Substitutions in a nanobody against 4-carboxymuconolactone decarboxylase

Target, bacterial 4-carboxymuconolactone decarboxylase: MSEERYRRGMEVRRAVLGDAHVDRAQERTTPFTEDFQSFITRYAWGEIWTRDGLDRRTRSCITLTALVALGHLEELRMHVRAAVRNGLTPEEIKEVLLQCAVYCGVPAANSAFAVAQEVLAEIEEEA

Starting nanobody, numbered sequentially along the chain: QVQLVETGGGLVQTGGSLRLSCKASGRTLWINGMGWFRQAPGKERDFVAKIRWGDGETTYADSVKGRFTISRDNASNMVYLLMNNLKPEDTAVYYCAADRKLYRSGTDPESFDYWGQGTQVTVSS

Computed backbone of the complex, before any changes:
Amino acid sequence: MSEERYRRGMEVRRAVLGDAHVDRAQERTTPFTEDFQSFITRYAWGEIWTRDGLDRRTRSCITLTALVALGHLEELRMHVRAAVRNGLTPEEIKEVLLQCAVYCGVPAANSAFAVAQEVLAEIEEEA
Amino acid sequence: QVQLVETGGGLVQTGGSLRLSCKASGRTLWINGMGWFRQAPGKERDFVAKIRWGDGETTYADSVKGRFTISRDNASNMVYLLMNNLKPEDTAVYYCAADRKLYRSGTDPESFDYWGQGTQVTVSS
Repeated sequence: MSEERYRRGMEVRRAVLGDAHVDRAQERTTPFTEDFQSFITRYAWGEIWTRDGLDRRTRSCITLTALVALGHLEELRMHVRAAVRNGLTPEEIKEVLLQCAVYCGVPAANSAFAVAQEVLAEIEEEA
Repeated sequence: QVQLVETGGGLVQTGGSLRLSCKASGRTLWINGMGWFRQAPGKERDFVAKIRWGDGETTYADSVKGRFTISRDNASNMVYLLMNNLKPEDTAVYYCAADRKLYRSGTDPESFDYWGQGTQVTVSS
């Protein structure tokens, strides 16, 4: 059970965040952080992101919204990139951030637009 | 700059089927939707079908509903138009088109930012 959840979690983590990102995270894992990284892989990626109740596109919209609301801008950068990987277009990401302006406030949305704009420009340059 | 290239046109008999393909290349990140128009000799360019890139929502002209199916493959940046039960009235140059704006969901040619060269479809009696 635990090993299968870890393997499935890692598959989903790579699908959502990309292999390069996950490889870097694994390279930076230490004995101090190892249990936390295992928890994230099993619980977030293996348990929640694998559920059939919402598709990955919808889960990305929810995740982006939560990160904007709580001001977690570094994680927002990662999840804008993941949203593109999960099939959201820049216009759809824009719609999420506009929704955030109503319910999270303009200052939070303004910061989120700046982050998203930077990430989308980076993605286009890599292509 | 986005380039759109159509393939699959040709000659087919009445009642037949044909599948058009359109490949998008270049700066495709910003495409929000793709579709098909057609232009018969001496006529205006008419809307045929479109598909929204993100969620796959489709829109069809009344004249092709039930006969044509638009679909997409985001991984390969491809859009397809499966045309069944073809009639002589379907004879036209078929153009692939793409737009950049989600909130511009119109079916007028002016709503689309990029266009292909067109491919001829001829339906014989």

All structures and outcomes below were computed predictions of the binding interface, not measurements.

1. Predicted affinity for L29F/I31L/S105D: improved. In CDR1, Leu29 had rested against target Pro90 and Glu124, and the larger Phe29 also reached Leu120 and Ile123. Binder position 31 still only grazed target Thr89, position 105 made no lasting contact, and binder Trp53 loosened against Thr89. The wider hydrophobic contact probably explained the gain, though no substitution was isolated. This candidate became the parent sequence.

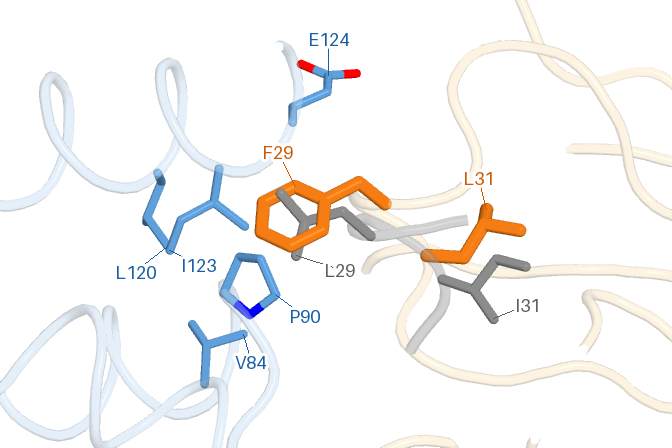
L29F/I31L near target Pro90, Leu120 and Ile123, with old side chains gray, new ones orange and target residues blue. Dashes in these pictures mark polar contacts in a single prediction; only those that persist from model to model count as bonds in the text.

2. Once F29L/W30K/D55Y was made, the modelled interaction was severely undermined, and the nanobody could not be placed reliably. In the parent sequence, Trp30 lay against target Pro90, Leu120 and Glu124 and hydrogen-bonded to Glu124, while Asp55 only brushed target Arg57. Removing both CDR1 rings and bringing a charge to this largely nonpolar patch may have caused the loss.

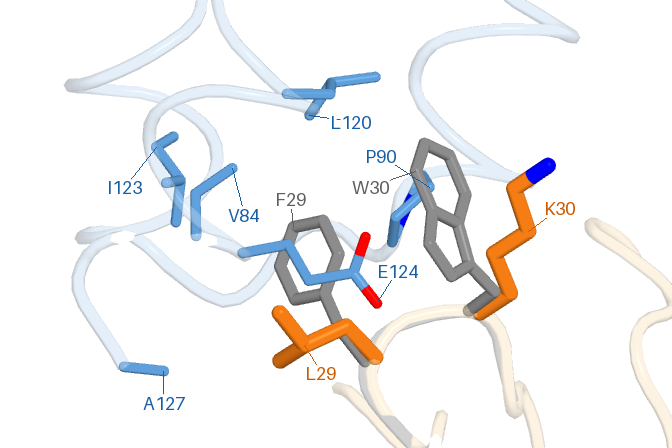
F29L/W30K laid onto the parent pose, near target Pro90, Leu120 and Glu124.

3. E57A/L102F versus the parent sequence, in predicted binding: a large advantage to the parent. Binder Glu57 had no stable target contact. Leu102, in CDR3, had packed against target Glu91 and Glu92, with a backbone hydrogen bond to Glu91. The candidate gave no dependable complex, so neither substitution could be singled out.

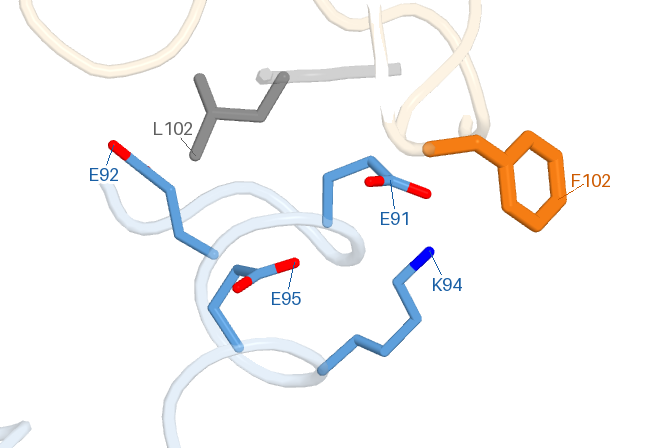
L102F overlaid on the parent pose, beside target Glu91, Glu92 and Glu95.

4. Predicted affinity for F29L/W30S/D55N: badly compromised, with no settled binding mode. Serine is too small to cover target Pro90 and Leu120 as Trp30 had, and the Phe29 ring was gone as well. D55N was a milder change at a marginal contact, making CDR1 the likelier source of the loss.

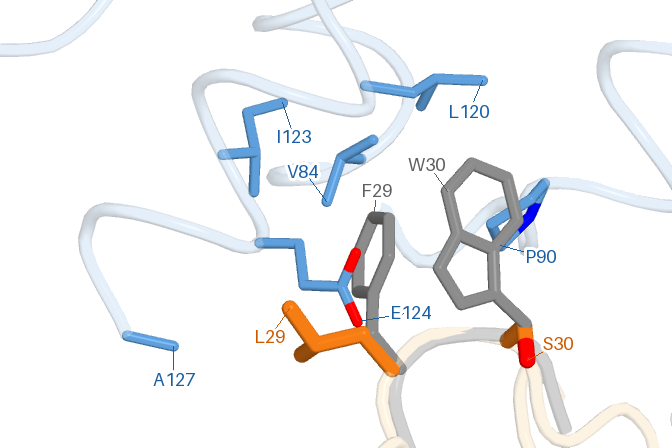
F29L/W30S laid onto the parent pose, near target Pro90, Leu120 and Ile123.

5. With L102F/S111T, the computed interaction was greatly weakened, and the nanobody's placement became uncertain. Binder Ser111 had made no steady contact, whereas Leu102 had sat against target Glu91 and Glu92. Since candidate 3 shared L102F, the ring seemed poorly accommodated in this parent sequence, although it had not been tested alone.

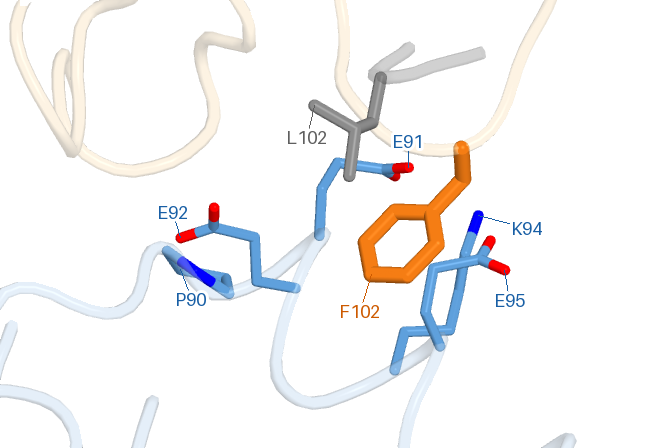
L102F overlaid on the parent pose, beside target Glu91, Glu92, Lys94 and Glu95.

6. F29L/W30F versus the parent sequence: predicted binding strongly favored the parent. No reliable complex emerged. Phenylalanine kept binder position 30 aromatic but lacked tryptophan's breadth and its ring NH, a possible donor to target Glu124. Leu29 had been compatible with a defined interface in the starting design, which suggested that losing Trp30 contributed.

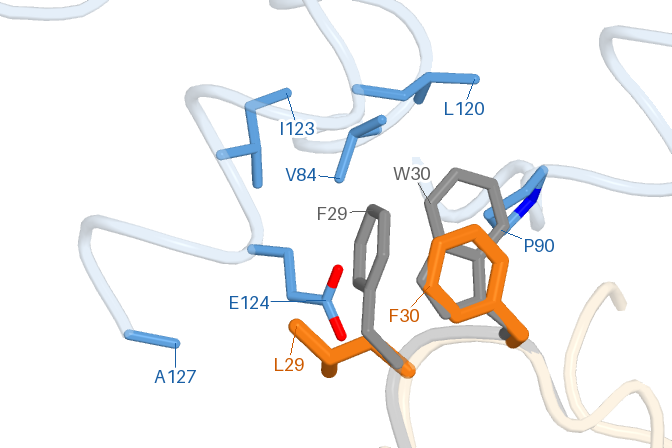
F29L/W30F laid onto the parent pose, near target Pro90, Leu120 and Glu124.

7. Expected affinity for G54L/Y103W: sharply reduced, without a trustworthy pose. The backbone of Gly54, in CDR2, had hydrogen-bonded to target Arg57, and Tyr103, in CDR3, had leaned on target Glu95. Leucine may have disfavored a loop shape that glycine allowed, or the bulkier tryptophan may have fitted poorly.

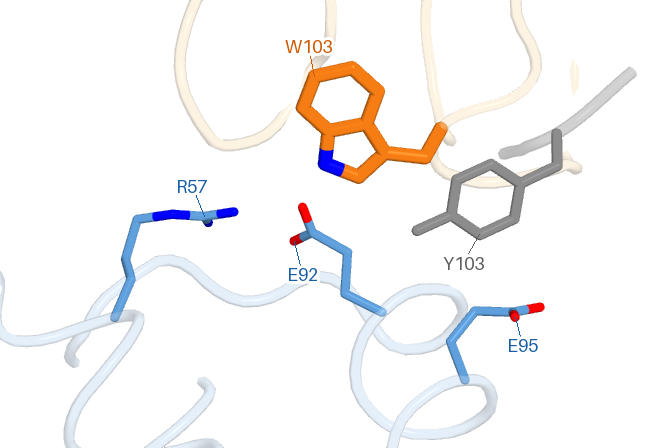
Y103W overlaid on the parent pose, with target Arg57, Glu92 and Glu95.

8. Once R27Y/F29L/K101R was made, the predicted interaction was heavily undermined, and its geometry was unresolved. Tyrosine could not keep the salt bridge from CDR1 Arg27 to target Glu124, and leucine offered less surface toward target Leu120 and Ile123. In CDR3, K101R retained a positive charge that had been close to target Lys94. The CDR1 changes were plausible causes, but were not separated.

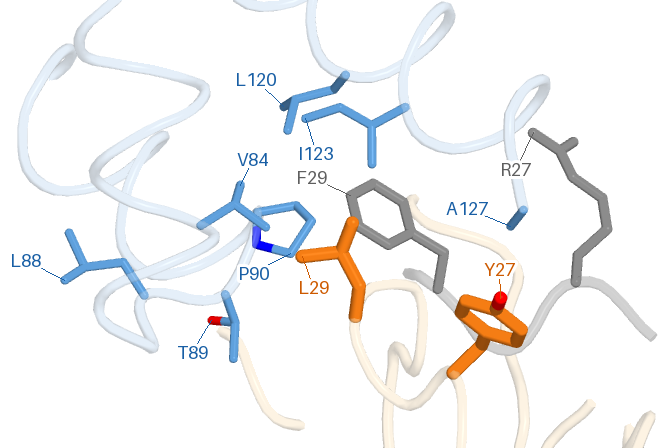
R27Y/F29L with target Val84, Pro90, Leu120 and Ile123.

9. W53L/L102F versus the parent sequence, in predicted binding: advantage to the candidate, which became the new parent. Phe102 kept the backbone hydrogen bond to target Glu91 and the packing against Glu91 and Glu92, and extended to Glu95. A ring can lie along the nonpolar stems of such glutamates. Elsewhere, binder Phe29 gained target Val84, and binder Lys101 gained target Glu91. Leu53 in CDR2, like Trp53, merely skimmed target Thr89. Because L102F had fared badly in candidates 3 and 5, the smaller residue at 53 may have let the ring settle, though the contacts did not show how.

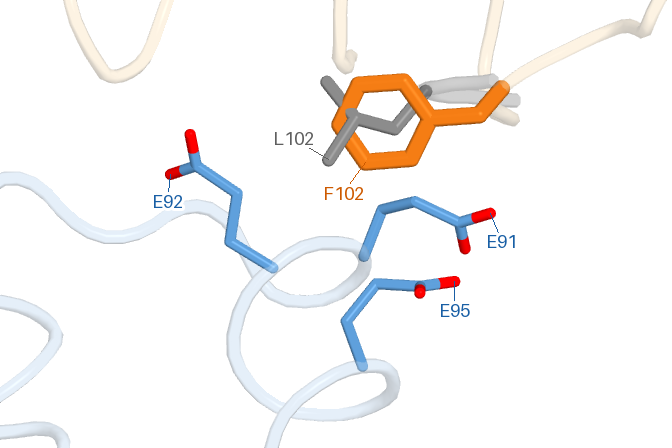
L102F beside target Glu91, Glu92 and Glu95.

10. Predicted affinity for D55E/F102S: severely compromised. Binder Asp55 had been near the like charge of target Glu92, and Glu55 formed a backbone hydrogen bond to that residue. Ser102 kept the backbone bond to target Glu91 and added a hydrogen bond, but the ring's packing vanished, as did that of binder Lys101. The new polar contacts apparently could not replace the lost surface.

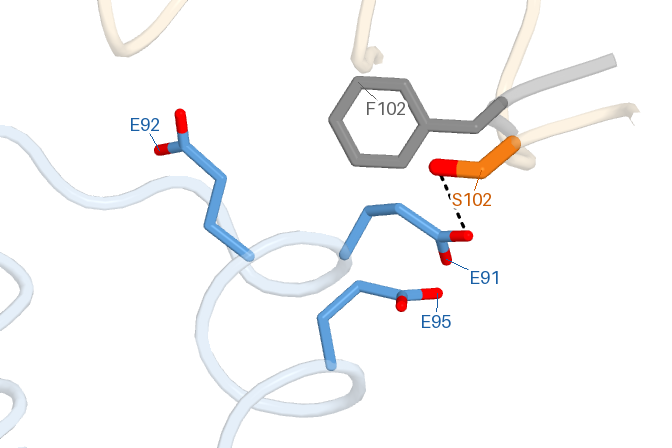
F102S beside target Glu91, Glu92 and Glu95.

11. With F29I/L31G, the modelled interaction was much weaker, and no clear docking arrangement remained. Binder Phe29 had spanned target Val84, Pro90, Leu120, Ile123 and Glu124, a reach that the shorter, branched isoleucine probably lacked. Binder Leu31 had hardly met target Thr89, but glycine there could have loosened CDR1.

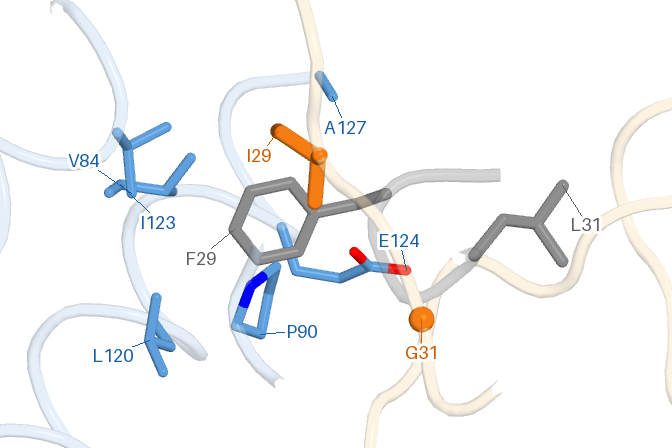
F29I/L31G with target Val84, Pro90, Leu120 and Ile123.

12. F29L/G54A versus the parent sequence, in computed binding: a wide advantage to the parent. The candidate could not be positioned with confidence. It lacked the ring facing the target's hydrophobic patch, and even a methyl group at binder position 54 might have disturbed the backbone bond to target Arg57.

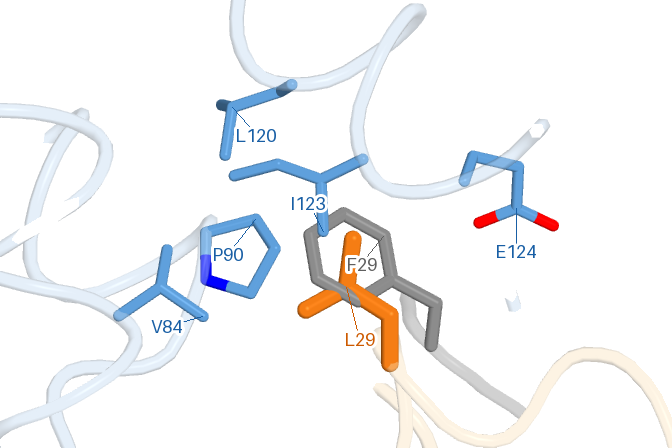
F29L with target Val84, Pro90, Leu120, Ile123 and Glu124.

13. Expected affinity for R27I/F29L/G54K: greatly compromised, again with no credible placement. The substitutions removed the charge paired with target Glu124, shrank the side chain on the hydrophobic patch, and put a positive lysine where the binder had met target Arg57. Any of these could have contributed.

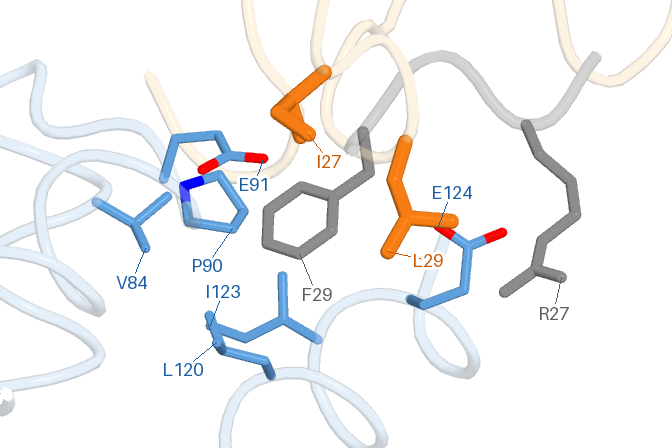
R27I/F29L with target Pro90, Leu120, Ile123 and Glu124.

14. Once E57A/S111T was made, the predicted interaction was strengthened, and both substitutions entered the parent sequence. Neither binder position 57 in CDR2 nor 111 in CDR3 touched the target consistently, before or after, so the contacts did not explain the gain. Each substitution had appeared in a losing candidate, which suggested that neither was harmful in every sequence context.

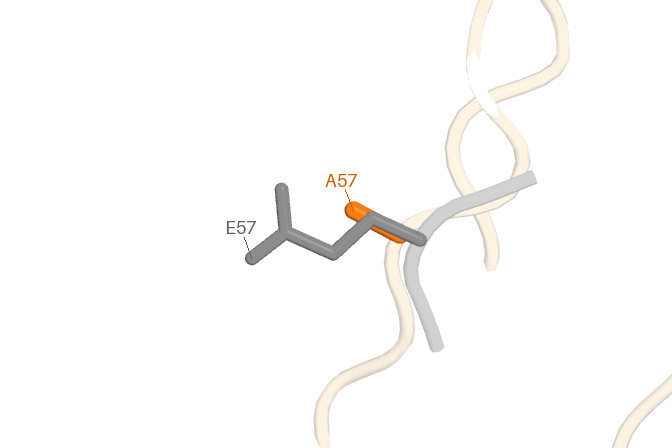
E57A, with no target residue close enough to be drawn.

15. R27N/D55Y versus the parent sequence: predicted binding favored the parent by far, and the candidate's orientation was uncertain. Tyrosine removed the binder's negative charge near target Glu92 but added bulk, while neutral Asn27 could not form the salt bridge to target Glu124. Losing that bridge was a possible cause shared with candidates 8 and 13.

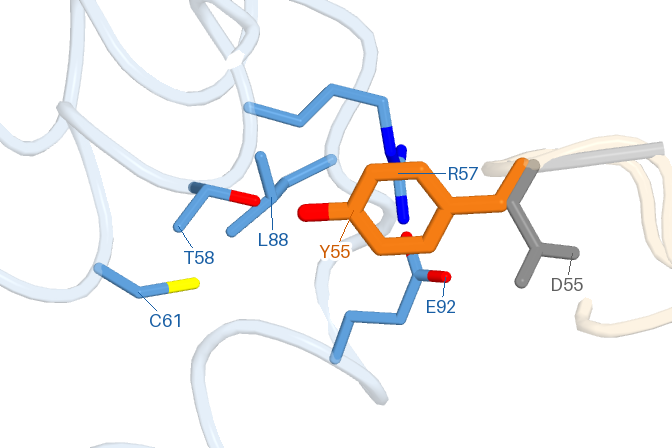
D55Y laid onto the parent pose, near target Arg57, Leu88 and Glu92.

Candidate 14 was the best design overall. It carried L29F/I31L/W53L/E57A/L102F/S105D/S111T, had a confidently modelled interface, and was predicted to bind far better than the start.

Final sequence: QVQLVETGGGLVQTGGSLRLSCKASGRTFWLNGMGWFRQAPGKERDFVAKIRLGDGATTYADSVKGRFTISRDNASNMVYLLMNNLKPEDTAVYYCAADRKFYRDGTDPETFDYWGQGTQVTVSS

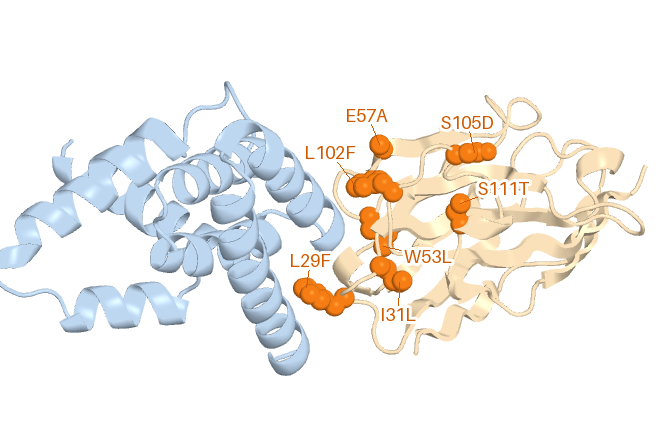
The whole final complex, with the target pale blue, the binder pale orange and side chains that differ from the start as orange spheres.

The predictions favored large aromatics in CDR1: Phe29 across target Val84, Pro90, Leu120 and Ile123, and Trp30 beside it, hydrogen-bonded to target Glu124. In CDR3 they favored Phe102 along target Glu91, Glu92 and Glu95, though only in designs that also had Leu53. Around these rings, binder Arg27 and Arg52 formed salt bridges with target Glu124 and Glu92, respectively. Binder Asn32 and the Gly54 backbone hydrogen-bonded to target Thr89 and Arg57, and binder Lys101 lay against target Glu91.

The predictions disfavored candidates with smaller side chains at binder positions 29 or 30, a neutral residue at 27, a side chain at 54, or serine at 102. No candidate replacing binder Asp55 improved, despite its nearness to target Glu92. Substitutions always came in groups, so these preferences remained inferences, but together they pointed to broad aromatic packing bordered by complementary charges.